Designing a nanobody against a YtxH domain-containing protein

A glutamate sits in the middle of a helical site on this YtxH domain-containing protein from Bacteroidales, with leucines to one side and an aspartate, a tyrosine and a methionine to the other. The binder is a 117-residue nanobody.

Target sequence: MENNNDPRVHIYANLDNVQDDLEKAAKERKDEIKQEAKDEINSLKDGVKDLKNEAKDSYKDYKDMKNDSDDPLAKEKISTAKEASKVVEKGIEHDYNQTKAQIEEEADRRINSIDQMLDNSK

Starting nanobody: DVQLVESGGGVVQPGGSLRLSCVASGYTVSELNMGWYRQAPGKEREKVAHIYSDGFIAYADSAKGRFTISRDESKNTVYLQMNSLRPEDTAAYYCRAASFSLLRVYWGQGTLVTVSS

This is the structural model for those sequences.
Amino acid sequence: MENNNDPRVHIYANLDNVQDDLEKAAKERKDEIKQEAKDEINSLKDGVKDLKNEAKDSYKDYKDMKNDSDDPLAKEKISTAKEASKVVEKGIEHDYNQTKAQIEEEADRRINSIDQMLDNSK
Amino acid sequence: DVQLVESGGGVVQPGGSLRLSCVASGYTVSELNMGWYRQAPGKEREKVAHIYSDGFIAYADSAKGRFTISRDESKNTVYLQMNSLRPEDTAAYYCRAASFSLLRVYWGQGTLVTVSS
């Protein structure tokens, strides 16, 4: 059993507690960074849903206008607009994936910076 | 980040006119799909008019022939000219912008229109 009356034992125990506290604080900060990235991505998902609905609404508005017109090419133009709307939705998905990847890369850089600071303190 | 500020609401008698303005900042209005929506107390928010980035304009049935949407790129502003107003046009009117480059939809805080005798 260790002797707690030796002040050198207490000095070393205090050093171990400081390192543990640093590791706990670093973990908490990394968890915050991950949660912040997750929240940003969830907000982006809401935006993507709204923009896909915008693309569908734009096509519907165009279709309704053409159906009310005397345009002899209305059917062909409506079909072209439907395909264009699909291209827009695919573009939204592509842009989402790129933006999500950028958010994740930034979170990873911030986490790596914390891990480097911990390694330097050892 | 896009910010939208509406103005031009007020109290008007039936048959009257109002012009609503939506000033955008942080992005160019001609690159946005812009629109006006309205919400009367106890009702769902409904589309009134859209002006798409390519200049295509669409109106809700309730607005056709009475309301005109337009934009002025020099002032970065979208307008809703409302003529022949009726009591059923009474609502909070909101400007909406959709940005495909920012992957977001933005709303203004609204401007109140009251049509009463």

Every structure and binding outcome here is computed, and none has been measured. Residues are numbered sequentially along each chain, not by an antibody scheme.

The glutamate is the target's E54. In the starting model it meets N33 from the nanobody's first binding loop, CDR1, and R96, A98 and F100 from CDR3, while CDR2 lies over the target's D61. Each round makes swaps in the nanobody's parent sequence, meaning the best design so far.

Round 1. Are A98T and L103F tolerated without loss of affinity? Prediction: No, much affinity is lost. In the parent sequence, A98 rests against the target's E54, and L103 against its L44, L51 and D95. Both replacements are bulkier and may crowd CDR3, but the variant cannot be placed reliably on the target, so its contacts are unknown.

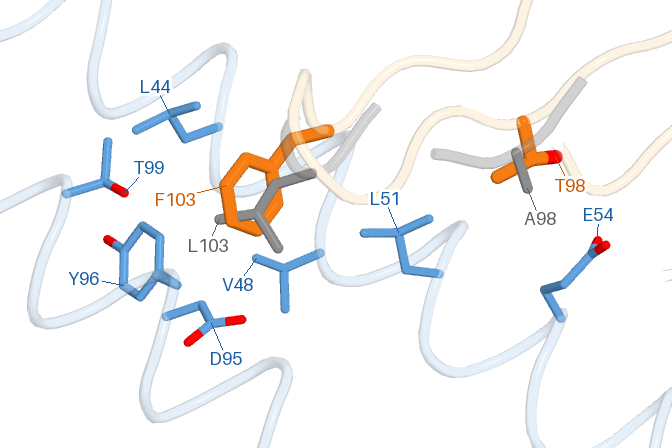
A98T and L103F near target L44, V48, L51, E54, D95, Y96 and T99, with old side chains in gray, new ones in orange and target residues in blue. These views use one predicted model apiece and draw its polar contacts as dashes; the text follows the consensus of the predictions, so the two can differ.

Round 2. Is binding gained or reduced with R96L and A98V? Prediction: Greatly reduced. The binder's R96 forms a salt bridge with the target's E54, which A98 also touches. Leucine cannot pair with that negative charge, a plausible cost, though the added bulk of valine may matter too. No dependable binding pose emerges.

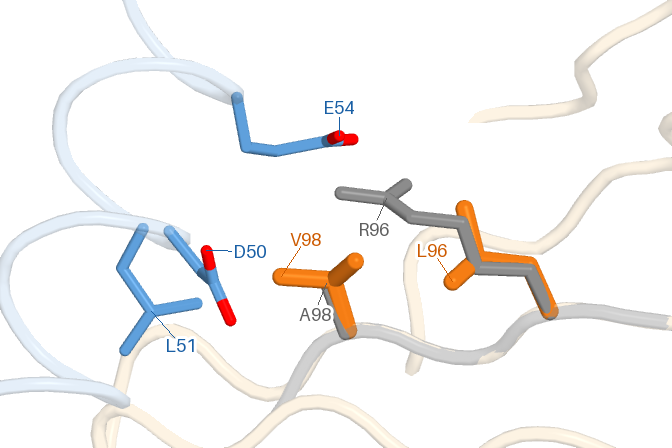
R96L and A98V overlaid on the parent's pose, with target D50, L51 and E54.

Round 3. Do S99I and L103V leave the nanobody binding better or worse than the parent sequence? Prediction: Far worse. The binder's S99 only grazes the target's L51, whereas L103 lies against target L44, L51 and D95. The shorter valine may fail to reach those leucines, but the variant's placement is uncertain and either swap could be responsible.

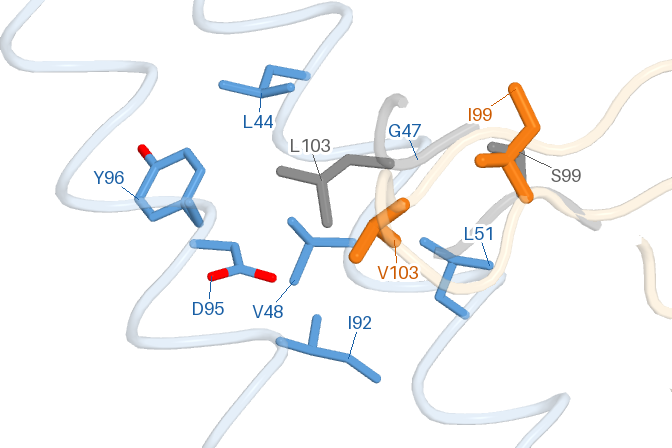
S99I and L103V overlaid on the parent's pose, with target L44, G47, V48, L51, I92, D95 and Y96.

Round 4. Does the variant with H50N and A98Y show enhanced affinity over the parent sequence? Prediction: No, diminished. Tyrosine keeps alanine's contact with the target's E54, adds a hydrogen bond to it and reaches target L51. The binder's Y37 also gains a hydrogen bond to E54, but its N33 lets go of that glutamate. H50N, meanwhile, gives up a faint touch on target E54 and D61. The new contacts apparently do not repay the rearrangement.

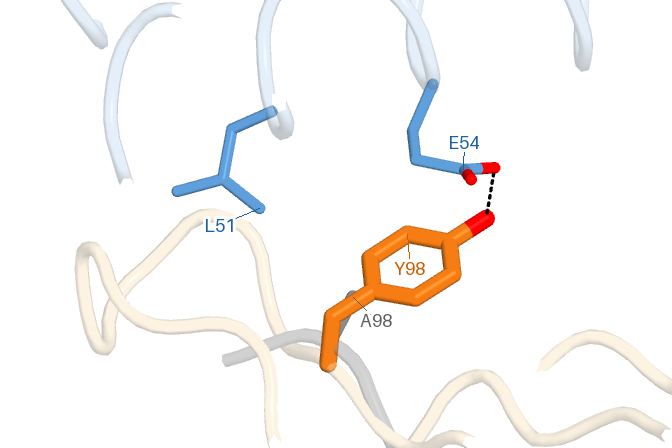
A98Y with target L51 and E54.

Round 5. Can the nanobody take Y52N and A58K without losing affinity? Prediction: No, affinity drops. The binder's Y52 lies against target S58 and D61 and hydrogen-bonds to the latter, while asparagine merely brushes target E54 and S58. The new lysine forms a salt bridge with D61, but the binder's framework K47 loses its own. The variant seems to trade one ion pair for another while giving up the ring's packing.

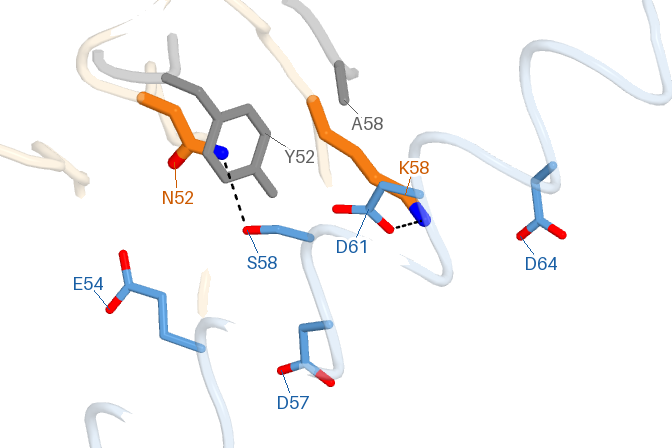
Y52N and A58K with target E54, D57, S58, D61 and D64.

Round 6. Is binding gained or reduced with F56L and S99V? Prediction: Gained. Leucine covers the same target residues as phenylalanine, D61, Y62 and M65, so this patch does not appear to need an aromatic partner. Valine, like serine, only skims target L51. The contacts do not explain the gain or show which swap supplies it. Both swaps join the parent sequence.

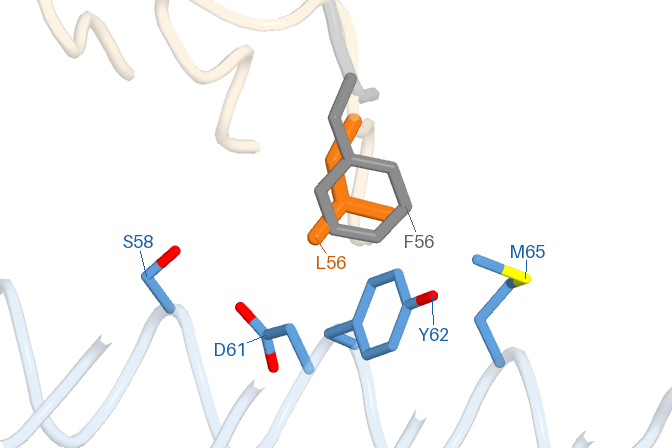
F56L with target S58, D61, Y62 and M65.

Round 7. Do N33D and L56F leave binding better or worse? Prediction: Far worse. The binder's N33 hydrogen-bonds to the target's E54, and aspartate would put a negative charge beside that acid. L56F restores the earlier ring at the position facing target D61, Y62 and M65. Repulsion, the reversal or both may contribute, but there is no trustworthy pose to inspect.

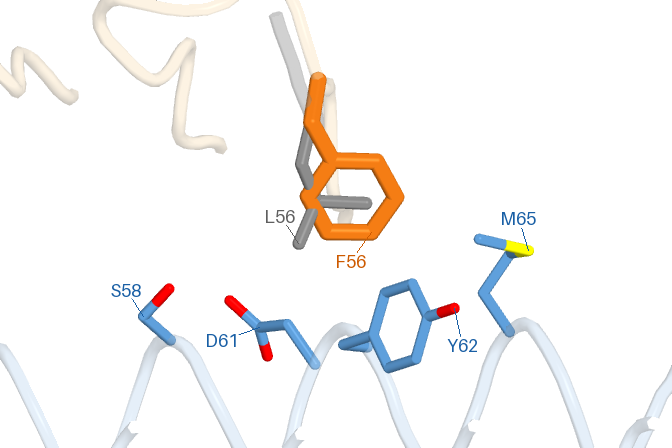
L56F with target S58, D61, Y62 and M65.

Round 8. Does the variant with Y52I and L103V show enhanced affinity? Prediction: No, sharply diminished. Isoleucine cannot make Y52's hydrogen bond to target D61, and valine shortens a side chain that now reaches target L44, L51, D95 and Y96. Weakening both ends of the interface could be why the model finds no convincing fit.

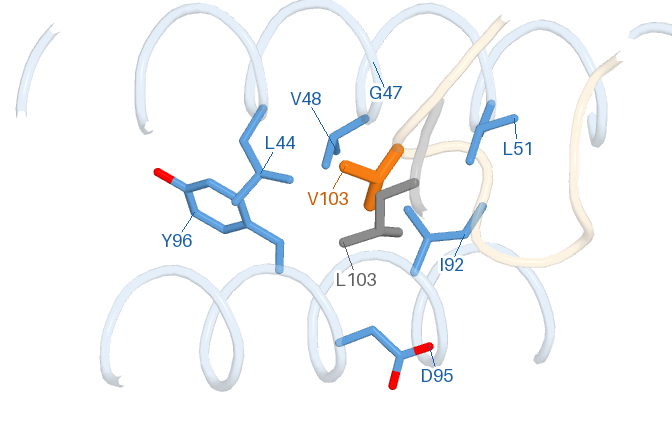
L103V overlaid on the parent's pose, with target L44, G47, V48, L51, I92, D95 and Y96.

Round 9. Are R96N and F100V tolerated without loss of affinity? Prediction: No, the loss is large. Asparagine removes the charge that pairs with the target's E54, and valine removes the ring that spans its L51, E54 and I92. The resulting complex is too uncertain to read, but either loss could loosen CDR3's hold.

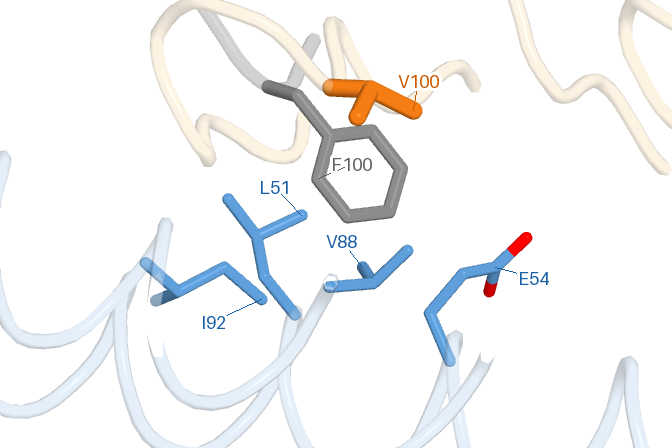
F100V overlaid on the parent's pose, with target L51, E54, V88 and I92.

Round 10. Does binding rise or fall with N33Y and V105R? Prediction: It falls steeply. In the parent sequence, N33 hydrogen-bonds to target E54 and V105 leans on target D50. Arginine might seem a natural partner for that aspartate, yet no reliable pose forms. One or both of the larger side chains may lack room.

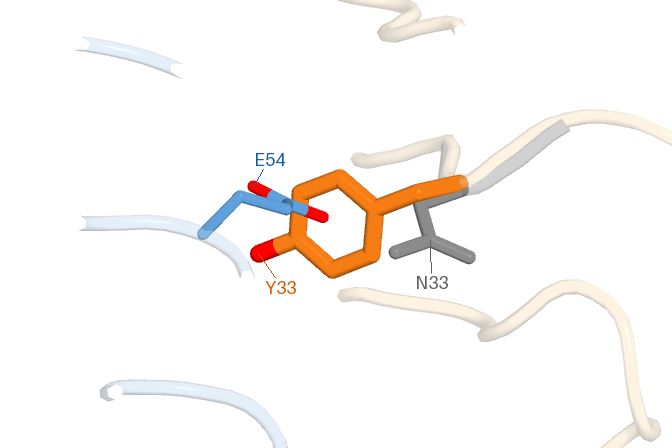
N33Y overlaid on the parent's pose, with target E54.

Round 11. Is binding better or worse with Y52E and A98P? Prediction: Much worse. Glutamate hydrogen-bonds to the target's S58 but brings a negative charge close to its D61, tyrosine's former partner. Proline still touches target E54, while the binder's N33 and A58 lose their packing. Repulsion is a likely contributor, and proline may also strain the CDR3 backbone.

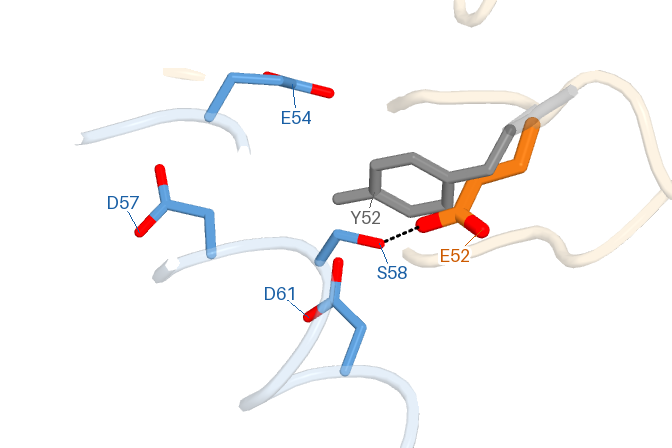
Y52E with target E54, D57, S58 and D61.

Round 12. Do N33D and D54N enhance affinity over the parent sequence? Prediction: Yes, it is enhanced. The contacts do not readily explain this. The binder's D33 stays against the target's E54 but exchanges a hydrogen bond for an encounter between like charges. Binder position 54 has no lasting target contact before or after, although elsewhere F100 now reaches target V88. Since N33D fares badly alongside L56F in round 7, context seems to matter, and D54N may offset the added charge near an acidic surface. Both swaps join the parent sequence.

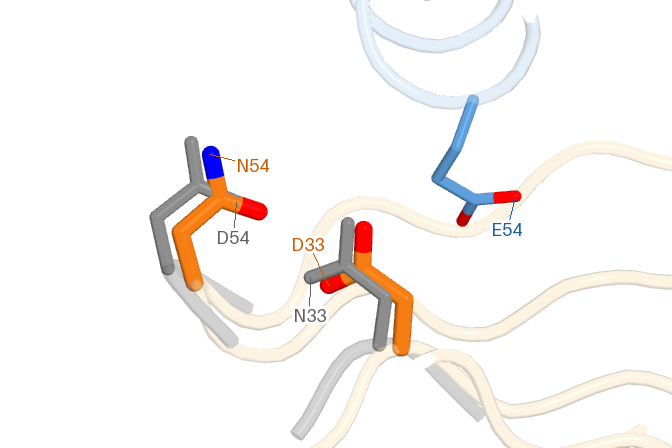
The binder's N33D and D54N with target E54.

Round 13. Are L32I and S53I tolerated without loss of affinity? Prediction: Yes, with affinity about unchanged. Neither binder position steadily engages the target before or after, which probably explains the tolerance. The parent sequence stays as it is.

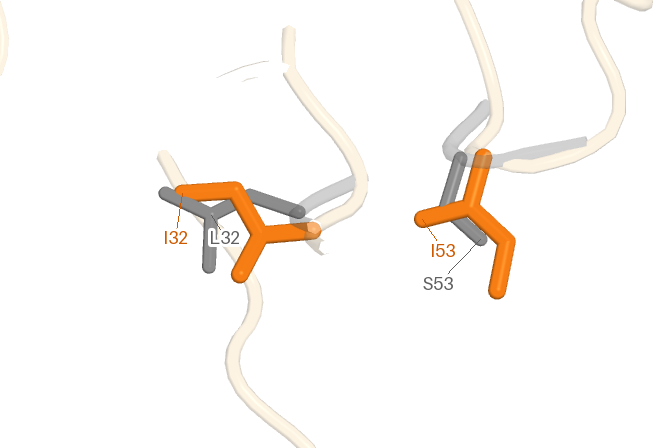
L32I and S53I, with no target residue near enough to draw.

Round 14. Is binding gained or reduced with M34V and S53I? Prediction: Neither, it is about the same. Old and new side chains again make no persistent contact with the target, so the interface probably feels little difference. Neither swap is kept.

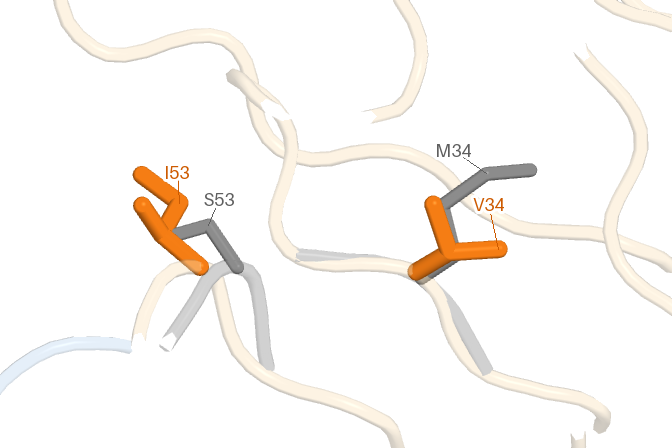
M34V and S53I, with no target residue near enough to draw.

Round 15. Do V99L and R104G leave binding better or worse than in the parent sequence? Prediction: Far worse. V99 only brushes target L51, and R104 target G47 and L51, so direct contacts hardly explain why the variant lacks a credible pose. Glycine may make CDR3 too flexible, or the lost positive charge may matter near this acidic target.

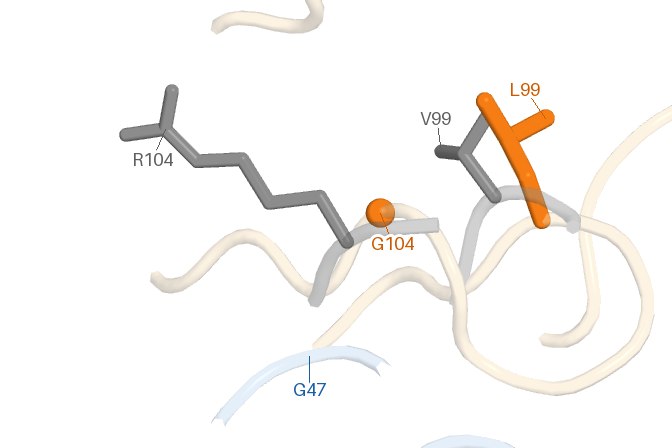
V99L and R104G overlaid on the parent's pose, with target G47.

Round 16. Does the variant with Y52W and L56A show enhanced affinity? Prediction: No, greatly diminished. Tryptophan is larger than tyrosine and lacks its hydroxyl for bonding to target D61. Alanine is probably too short to replace leucine across target D61, Y62 and M65. With the variant's placement unresolved, both explanations remain tentative.

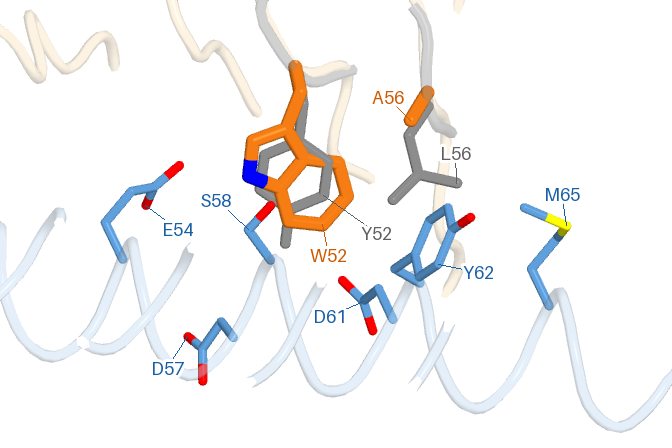
Y52W and L56A overlaid on the parent's pose, with target E54, D57, S58, D61, Y62 and M65.

The best design overall comes from round 12 and carries N33D, D54N, F56L and S99V. It is predicted to bind far better than the starting nanobody, with moderate confidence in the modelled interface.

Final nanobody: DVQLVESGGGVVQPGGSLRLSCVASGYTVSELDMGWYRQAPGKEREKVAHIYSNGLIAYADSAKGRFTISRDESKNTVYLQMNSLRPEDTAAYYCRAAVFSLLRVYWGQGTLVTVSS

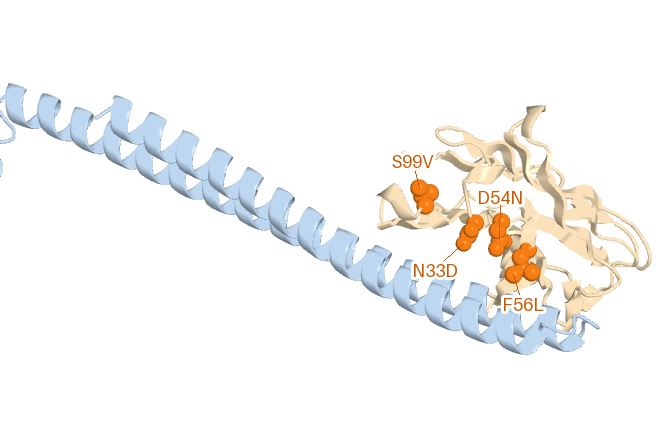
The whole final complex, with the target in pale blue, the binder in pale orange and the side chains that differ from the start as orange spheres.

What does this target want from a binder? Swaps always come in pairs here, so each single-position preference is an inference. In CDR3, the predictions favor arginine at 96 to pair with the target's E54, and a small alanine at 98 beside it. They also favor hydrophobic side chains with enough reach: F100 against target L51, V88 and I92, and L103 against target L44 and L51. A compact V105 sits on target D50.

In CDR2, the predictions favor tyrosine at 52 to pack against and hydrogen-bond to the target's D61, alanine at 58 alongside, and leucine at 56 over target Y62 and M65. The framework's K47 adds a salt bridge, to target D57 in the final model. The retained swaps are best treated as pairs, F56L with S99V and N33D with D54N, while binder positions 32, 34 and 53 appear to allow some variation.

The predictions argue against removing the binder's arginines at 96 and 104, shrinking its side chains at 56, 100 or 103 below those of the final design, adding bulk at 33, 98, 103 or 105, and placing an acid at 52, next to the target's D61.